The target is a universal stress protein from Candidatus Binatus sp., or possibly one domain of it. The site combines a beta strand, neighbouring helices and the start of the chain, and the binder is a 63-residue minibinder. Nothing here has been made or tested: structures and outcomes alike are computed.

Target sequence: MAQFKKILCPVDFDESSLLALRLAAELAQERKANLYLLHVVAIPPGPEVALPFGKMEAAARTRLERLARQKVKGKARYEIEVMMGDPGVEVLQAAKRLGADLIVMATHGRKGLRRLVLGSVAEYVVREAPCPVLTVKPKGPAPKSAPSRPAKKQQA

Starting binder: MKKRKVELVEISYVKDQLLVEVYDPENGERFRFSAKEKSGITLEDIKELLESAGFEVEELEEE

A model of the two together, with the target as the first chain:
């Protein structure tokens, strides 16, 4: 039986990641799990800006602490982390380091897309994660009431 | 104490992953659970997780 006692929730502070955090907090509360909030300050490609990394990290940490007090405090035990780097890589490294057994994160579907597509960070994490990944999509049209049949791997 | 109903809208296995998608009509949100096939995580594990968190998972396969 899966335990789901260490939940990692990457947060980008956008609407979809806040929905993911709400779900993660609800799951952590009901499972009595530890919730780990992670924000990755993405390093821009190229050297356009030499970096106030310390100020960027401190600002992100303050914002993440405030968010955790608003959304998680009183519901579940939690810790926050702020990392610098590539979002997908840092999420995977944190999951391994913390021993997370569930990642709850937003999917970044492009607005107005003709199909549902995971954002590149979510797709990478889903593919490479050492544990299950639960992605949350922003509100959209209700699915059709006709369910898809389970599709076994069609062959390999 | 009231459980929230979510609808199981997709189960599939793609590229060695079990994909399970549910829809929460109360909030208009979708959740997709992805687990590597070799992890041993099953649909029942996913249902148990959601149910333990107060969701009632409704399957739309048969009526």
């Amino acid at each position: 039986m899966a335990q789901f006692k260490k939940i990692l929730c990457p947060v980008d502070f956008d609407e979809s990641s806040l929905l993911a955090l709400r779900l993660a907090a609800e799951l952590a509360q009901e499972r009595k799990a530890n919730l780990y909030l992670l924000h990755v300050v993405a390093i821009p490609p190229g050297p356009e800006v030499a970096l106030p990394f310390g100020k960027m990290e401190a600002a992100a940490r303050t914002r993440l602490e405030r968010l955790a007090r608003q959304k998680v405090k009183g519901k579940a035990r939690y810790e926050i982390e702020v990392m610098m780097g590539d979002p997908g890589v840092e999420v995977l490294q944190a999951a391994k380091r913390l021993g997370a057994d569930l990642i709850v994160m937003a999917t970044h579907g492009r607005k107005g897309l003709r199909r549902l597509v995971l954002g590149s960070v979510a797709e990478y994490v889903v593919r490479e994660a050492p544990c299950p990944v639960l992605t949350v999509k922003p509100k959209g049209p209700a699915p059709k009431s006709a369910p898809s049949r389970p599709a076994k791997k069609q062959q390999a | 104490m009231k459980k929230r109903k979510v609808e199981l809208v997709e189960i599939s296995y793609v590229k060695d992953q079990l994909l399970v998608e549910v829809y929460d009509p109360e909030n208009g949100e979708r959740f997709r659970f992805s687990a590597k096939e070799k992890s041993g995580i099953t649909l029942e594990d996913i249902k148990e997780l959601l149910e333990s968190a107060g969701f009632e998972v409704e399957e739309l396969e048969e009526e």

The binder's third strand pairs with target Val133 to Lys137, beside a target helix bearing Leu19, Arg22, Leu23 and Glu26. Each trial changes the current lead, initially this starting binder. Residues belong to the binder unless marked as the target's.

## Trial 1: Glu26Asp/Asn27Thr/Glu29Ile

Glu26 has no steady contact, Asn27 grazes target Lys139, and Glu29 forms a salt bridge with target Arg22. Predicted affinity turns out about the same, so the lead stays. Ile29 rests on target Leu19, and this hydrophobic contact may offset the lost bridge.

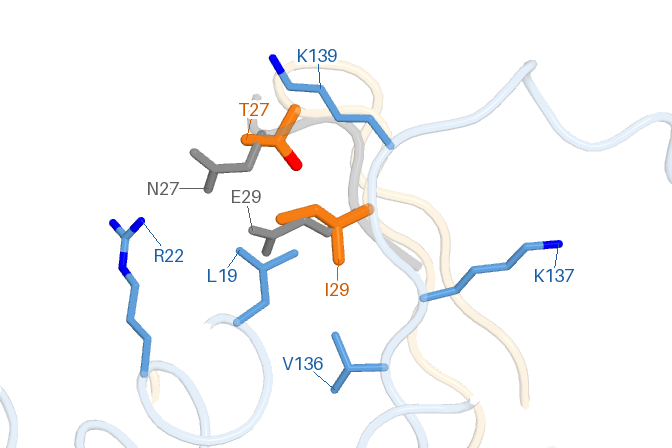
Glu29Ile and Asn27Thr near target Leu19, Arg22 and Lys139, with old side chains gray, new ones orange and target residues blue. Dashes in these pictures mark polar contacts in a single prediction; the discussion ignores those that don't recur across predictions.

## Trial 2: Arg4Met/Gly28Lys/Ile41Leu

Arg4 pairs with target Glu26, Gly28 brushes target residues 138 to 140, and Ile41 lies against target Pro132. Modelled binding deteriorates, and the changes are dropped. Leu41 keeps its contact, but uncharged Met4 finds no partner, making the lost salt bridge a plausible cause.

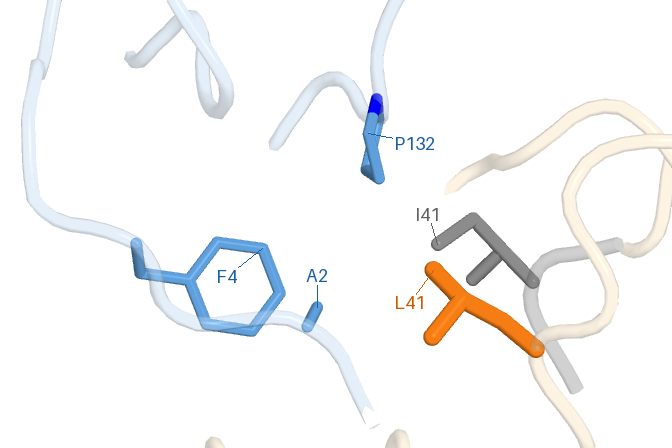
Ile41Leu beside target Ala2, Phe4 and Pro132.

## Trial 3: Glu26Asp/Arg30Ser

Glu26 is free of the target. Arg30 bonds backbone to backbone with target Lys137, sits near its like charge, and reaches target Pro141 and Pro143. The variant is predicted to associate about as readily as the current lead, which stays. The pose shifts and Ser30 keeps only the backbone bond, so relief from repulsion may balance the lost contacts.

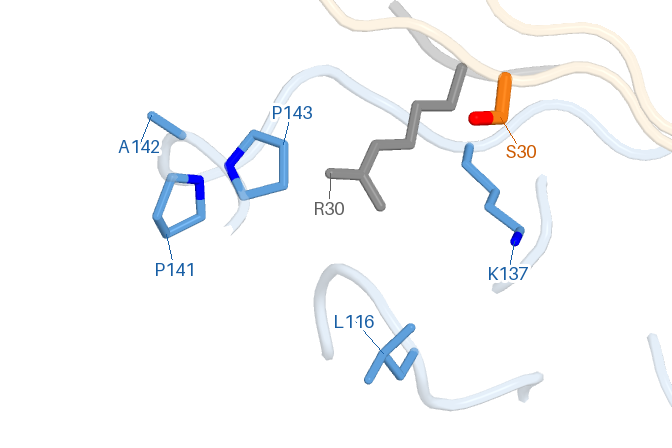
Arg30Ser with target Lys137, Pro141 and Pro143.

## Trial 4: Ile11Leu/Glu29Lys/Lys36Arg

Ile11 skims the target's tail, Glu29 pairs with target Arg22, and Lys36 leans on target Glu128. These changes yield a binder expected to grip far less firmly, and are discarded. No reliable pose emerges. One suspect is Lys29, which would put a positive charge near target Arg22.

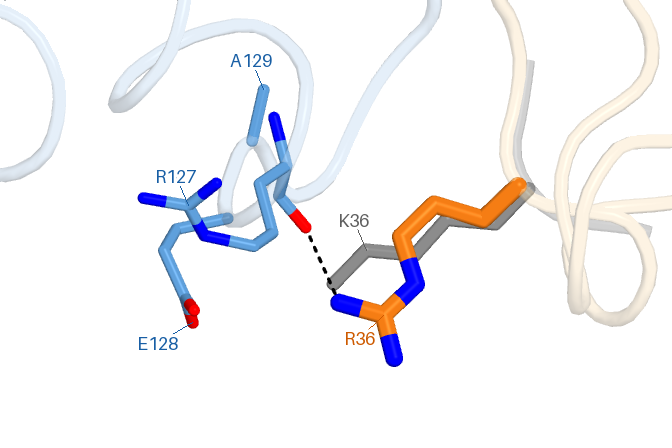
Lys36Arg near target Arg127, Glu128 and Ala129.

## Trial 5: Arg4Asp/Arg32Lys/Ala53Gln

Arg4 pairs with target Glu26, Arg32 hydrogen-bonds through its backbone to target Thr135, and Ala53 touches target Leu27 and Glu30. Computed affinity turns out far lower, so the lead stands. The binder has no convincing placement. Asp4 could turn attraction to target Glu26 into repulsion, though the other changes may contribute.

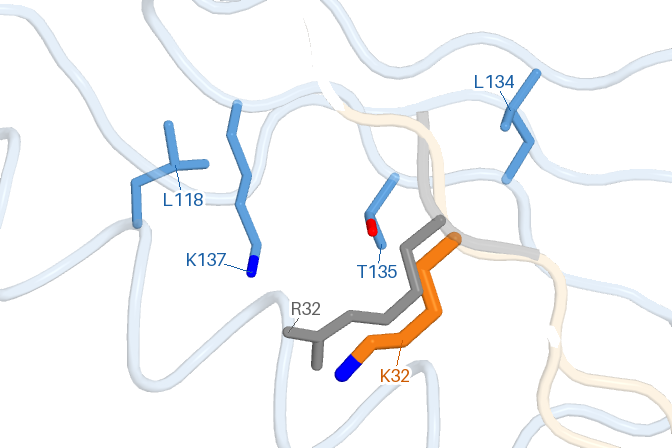
Arg32Lys near target Thr135 and Lys137.

## Trial 6: Ser34Ala/Val57Asp

Ser34 shares a backbone hydrogen bond with target Val133, while Val57 has no lasting contact. Predicted binding improves, and this variant becomes the current lead.

Ala34 keeps the bond and Asp57 stays off the target. Elsewhere, Ile41 gains target Phe4 and Leu49 gains target Leu102, while Glu21 loses its salt bridge to target Lys137 and Ser52 its bond to target Arg31. Better hydrophobic packing may outweigh those losses, but neither change can be credited alone.

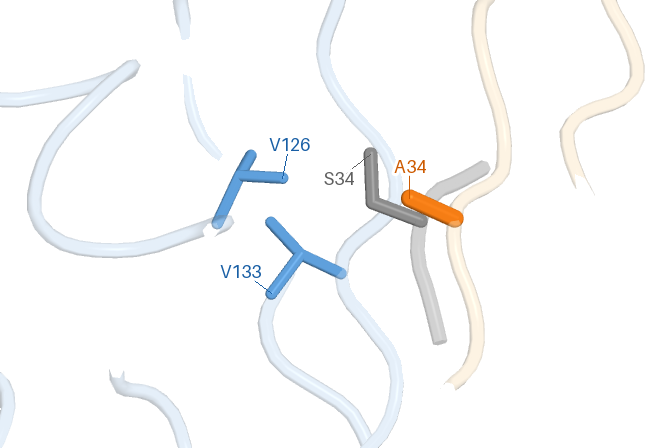
Ser34Ala beside target Val126 and Val133.

## Trial 7: Arg32Lys/Ala34Arg

Arg32 and Ala34 pair through their backbones with target Thr135 and Val133. The variant is modelled as associating less readily and is set aside. The pairing survives, but Arg34 now presses on target Val126, and Gln17 loses its hydrogen bond to that residue's backbone. The long arginine may crowd it out.

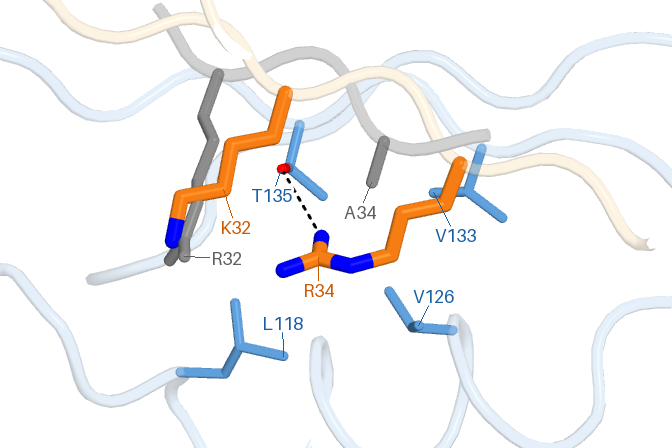
Arg32Lys and Ala34Arg with target Val126, Val133 and Thr135.

## Trial 8: Ile11Ser/Tyr23Ser/Glu48Arg

Ile11 grazes target Arg149, Tyr23 covers target Ala142 and Pro143, and Glu48 just reaches target Arg31. The resulting binder is predicted to hold far less firmly and is not kept. Its pose is uncertain. Two serines might weaken the binder's own sheet, and Arg48 could repel target Arg31.

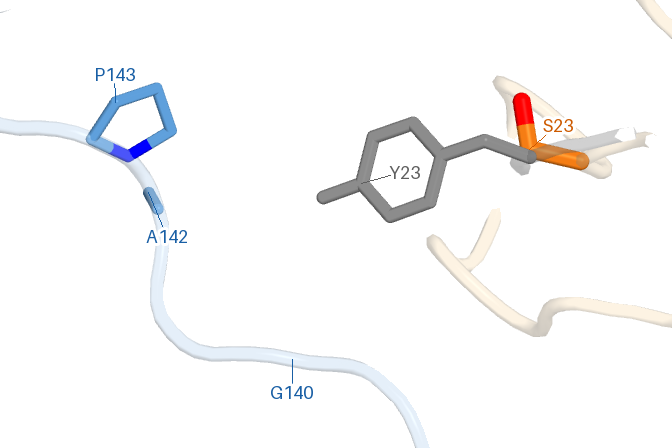
Tyr23Ser near target Gly140, Ala142 and Pro143.

## Trial 9: Phe31Tyr/Ala35Val

Phe31 nestles against target Leu23 and Val136, and Ala35 against target Pro132. Predicted affinity turns out far lower, leaving the lead in place. Both new residues keep those partners, and Leu49 merely loses target Arg31. The contacts do not explain so large a drop.

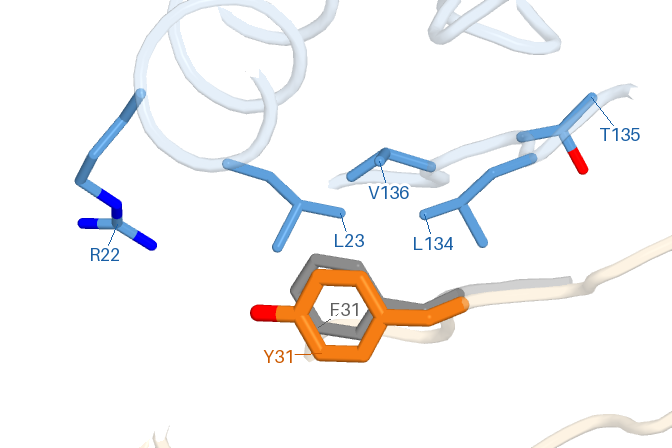
Phe31Tyr among target Leu23, Leu134 and Val136.

## Trial 10: Glu29Lys/Asp45Glu/Phe55Leu

In the current lead, Glu29 touches target Leu19, Asp45 target Ala2, and Phe55 target Leu23. Computed binding deteriorates sharply, and nothing carries forward. As in trial 4, a Lys29 variant lacks a dependable pose, which strengthens the suspicion about positive charge there without isolating it.

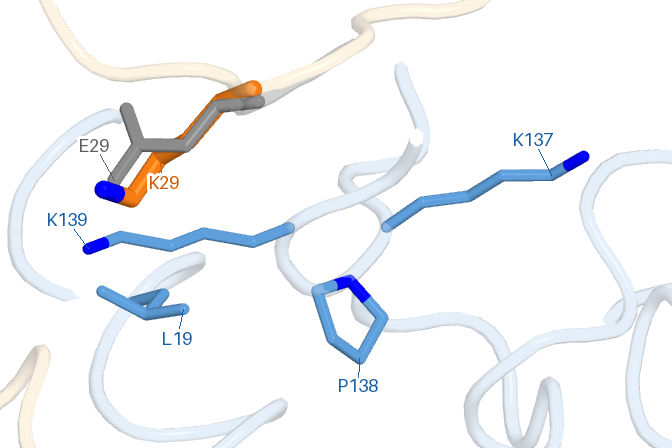
Glu29Lys near target Leu19, Lys137 and Pro138.

## Trial 11: Glu29Leu/Arg30Ser/Phe31Tyr

Glu29 touches target Leu19, Arg30 lies along the like-charged target Lys137, and Phe31 meets target Leu23 and Val136. This variant is predicted to associate more readily and takes over as the current lead.

Leu29 spans target Leu19 and Pro138, Ser30 keeps the backbone bond without the repulsion, and Tyr31 retains the ring's partners. Hydrophobic packing and less positive charge plausibly work together. Tyr31 is tolerated here, which points to Val35, or the combination, as the trouble in trial 9.

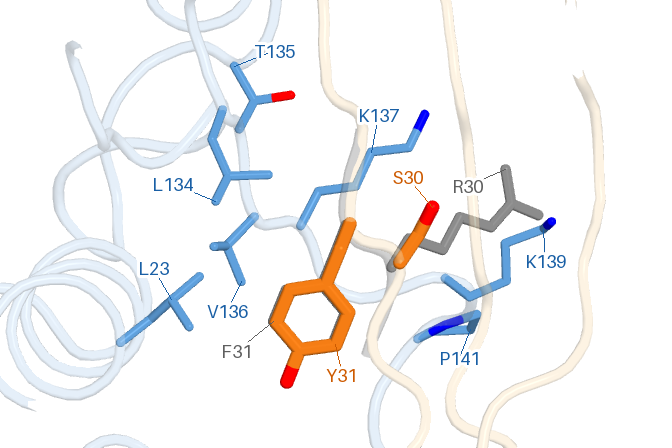
Arg30Ser and Phe31Tyr with target Leu23, Val136 and Lys137.

## Trial 12: Tyr31Asn/Phe33Trp

Tyr31 sits on target Leu23 and Val136, and Phe33 on target Phe4, Pro132 and Leu134. The changes yield a far weaker predicted grip and are dropped. No trustworthy pose is found. Asparagine is probably too small and polar for this hydrophobic surface, and tryptophan may be too bulky.

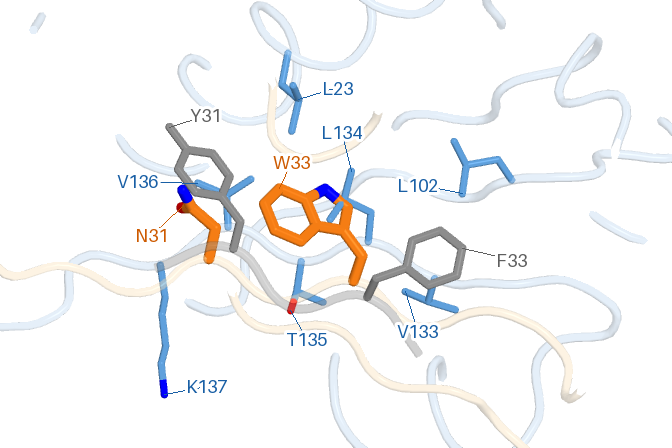
Phe33Trp and Tyr31Asn, laid onto the earlier design's pose, near target Leu23, Leu102, Leu134 and Val136.

## Trial 13: Asp45Glu/Phe55Gly/Glu59Gln

Asp45 contacts target Ala2, Phe55 contacts target Leu23, and Glu59 has no steady partner. Modelled affinity turns out higher, and all three changes enter the current lead.

The new residues make little contact themselves. Instead, Arg4 gains target Leu23 and a salt bridge to target Glu30, and Leu50 reaches target Leu134, although Lys36 and Ala53 lose contacts. Removing the ring at 55 may make room for Arg4.

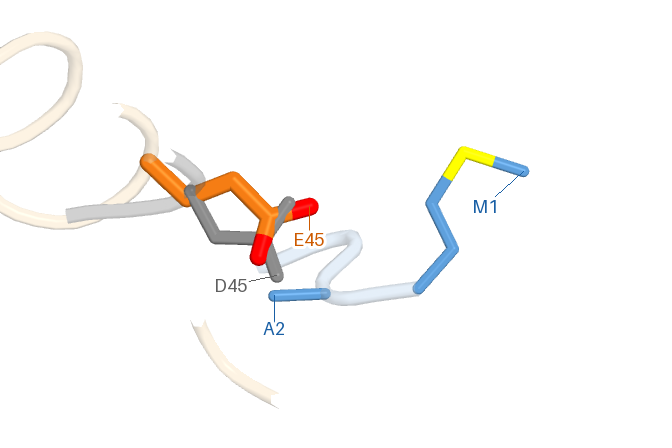
Asp45Glu near target Met1 and Ala2, with the old binder laid onto the new pose.

## Trial 14: Glu37Ile/Gly54Leu

Neither Glu37 nor Gly54, both in loops, steadily touches the target. Predicted binding falls far below the current lead's, and the pair is discarded. Leu54 brushes target Glu30, Arg4 loses its bridge to that residue, and Leu49 leaves target Leu102. Replacing a flexible glycine may distort the loop.

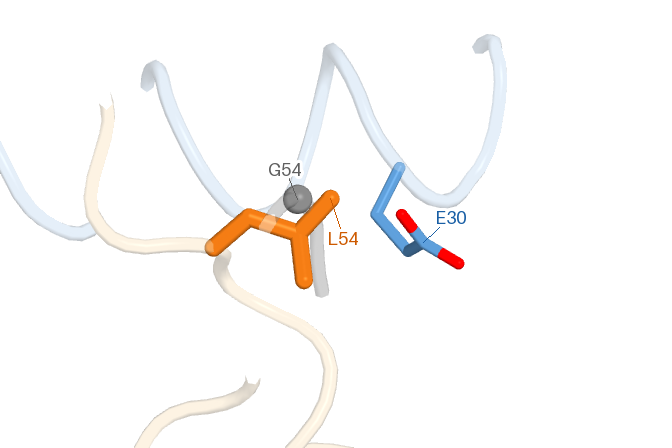
Gly54Leu near target Glu30, with the old binder laid onto the new pose.

## Trial 15: Gln17Lys/Ala35Met/Glu45Arg

Gln17 bonds to the backbone of target Val126, Ala35 rests on target Pro132, and Glu45 skims target Met1 and Ala2. The variant is expected to associate about as readily, so the lead is retained.

In a shifted pose, Lys17 adds a bond to target Ala129, Met35 keeps its partner, and Lys15 pairs with target Glu128. Arg45 bonds to target Ala2 but nears the like-charged target Arg31, while Arg4 loses target Leu23 and Glu30. Gains and losses appear to cancel.

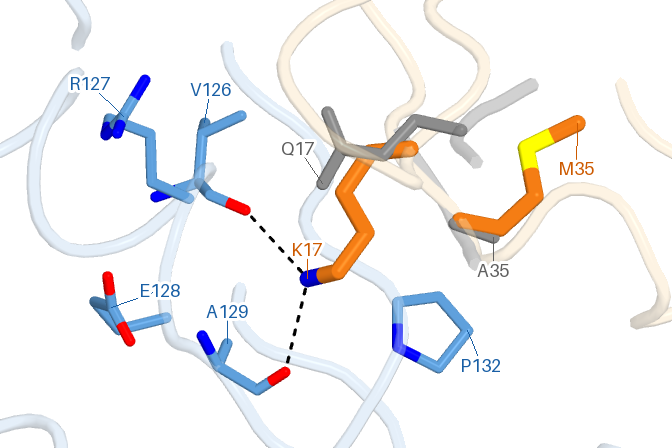
Gln17Lys and Ala35Met with target Val126, Ala129 and Pro132.

## Trial 16: Ser30Asn/Phe33Ile/Glu45Arg

Ser30 pairs with target Lys137, Phe33 covers target Phe4, Pro132 and Leu134, and Glu45 grazes the target's first residues. The resulting binder is predicted to grip less firmly and is not adopted. Asn30 keeps the same contacts, and Arg45 adds some while again approaching target Arg31. Ile33 no longer reaches target Phe4, suggesting that the ring fills this space better.

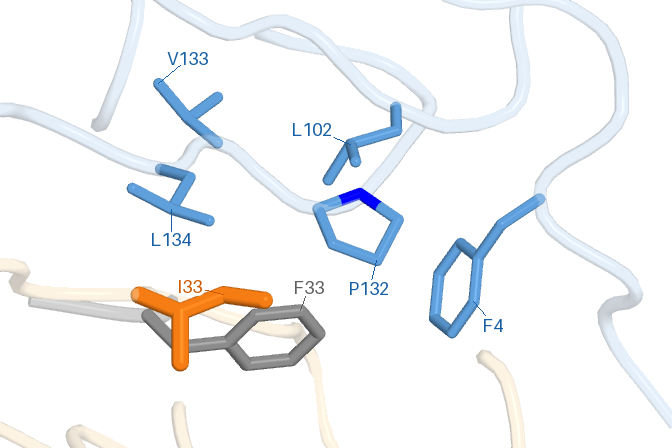
Phe33Ile among target Phe4, Pro132 and Leu134.

## Trial 17: Tyr23Leu/Arg32Lys/Glu45Leu

Tyr23 now lies against target Lys139, Arg32 bonds to target Thr135, and Glu45 brushes target Met1 and Ala2. Computed affinity turns out far lower, so the lead stands. Lys32 keeps its bonds and Leu45 finds target Phe4, but Leu23 makes no steady contact. The pose shifts, pulling Arg4 from target Leu23 and Glu30, and these losses probably outweigh the new packing.

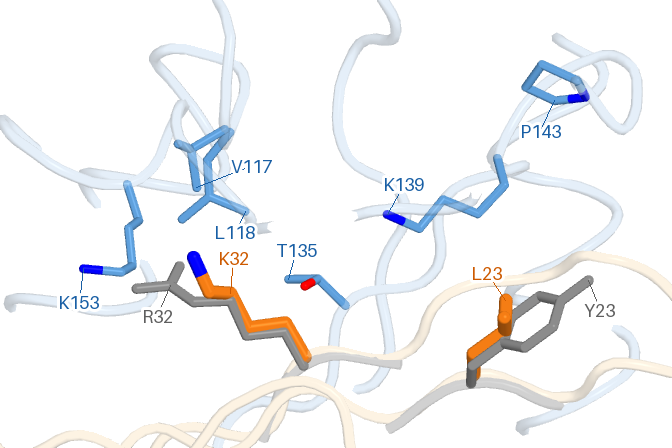
Arg32Lys and Tyr23Leu near target Thr135 and Lys139.

## Trial 18: Gly28Gln/Ser30Arg/Arg32Tyr

Gly28, Ser30 and Arg32 pair through their backbones with target Lys139, Lys137 and Thr135, respectively. Modelled binding deteriorates, and the changes are dropped. Tyr32 adds packing on target Lys137, but Gln28 loses its backbone bond. In the shifted pose, Tyr23 and Arg4 also shed contacts. Glycine's flexibility may help this end of the strand pair up.

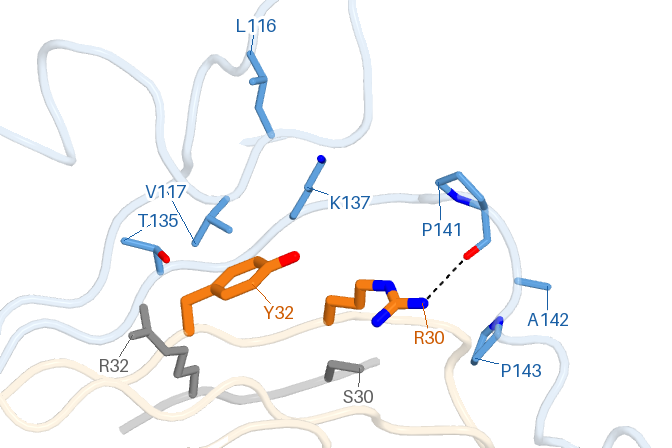
Arg32Tyr and Ser30Arg near target Thr135 and Lys137.

## What this target wants

The best design is the trial 13 variant, which also carries the changes from trials 6 and 11. It has a confidently modelled interface and is predicted to bind far better than the start.

Final binder: MKKRKVELVEISYVKDQLLVEVYDPENGLSYRFAAKEKSGITLEEIKELLESAGGEDEQLEEE

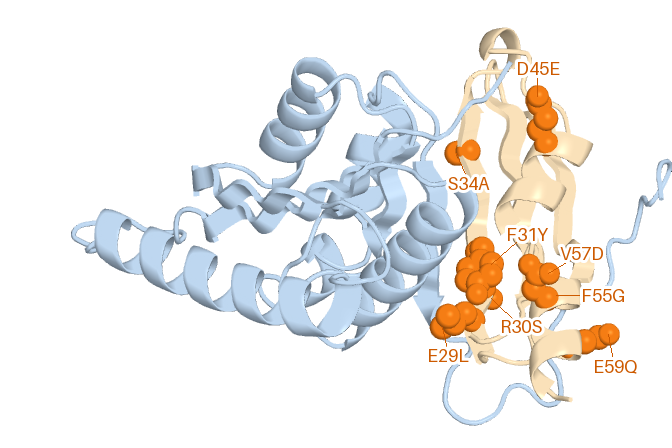
The final complex, with the target pale blue, the binder pale orange and side chains that differ from the start as orange spheres.

The predictions favor a binder strand whose backbone pairs with target Val133, Thr135, Lys137 and Lys139, using Ala34, Arg32, Ser30 and Gly28. Between these, they favor hydrophobic side chains: leucine at 29, an aromatic ring at 31 and phenylalanine at 33. Ile41, Leu49 and Leu50 extend that packing. Around the edges, Arg4 pairs with target Glu26 and Glu30, Gln17 bonds to target Val126, and Tyr23 rests on target Lys139.

The predictions argue against lysine at 29, valine at 35, bulk at 28, 34 or 54, and replacing Arg4, Tyr23, Arg32 or Phe33. Every trial combined changes, so these preferences are inferences rather than isolated effects.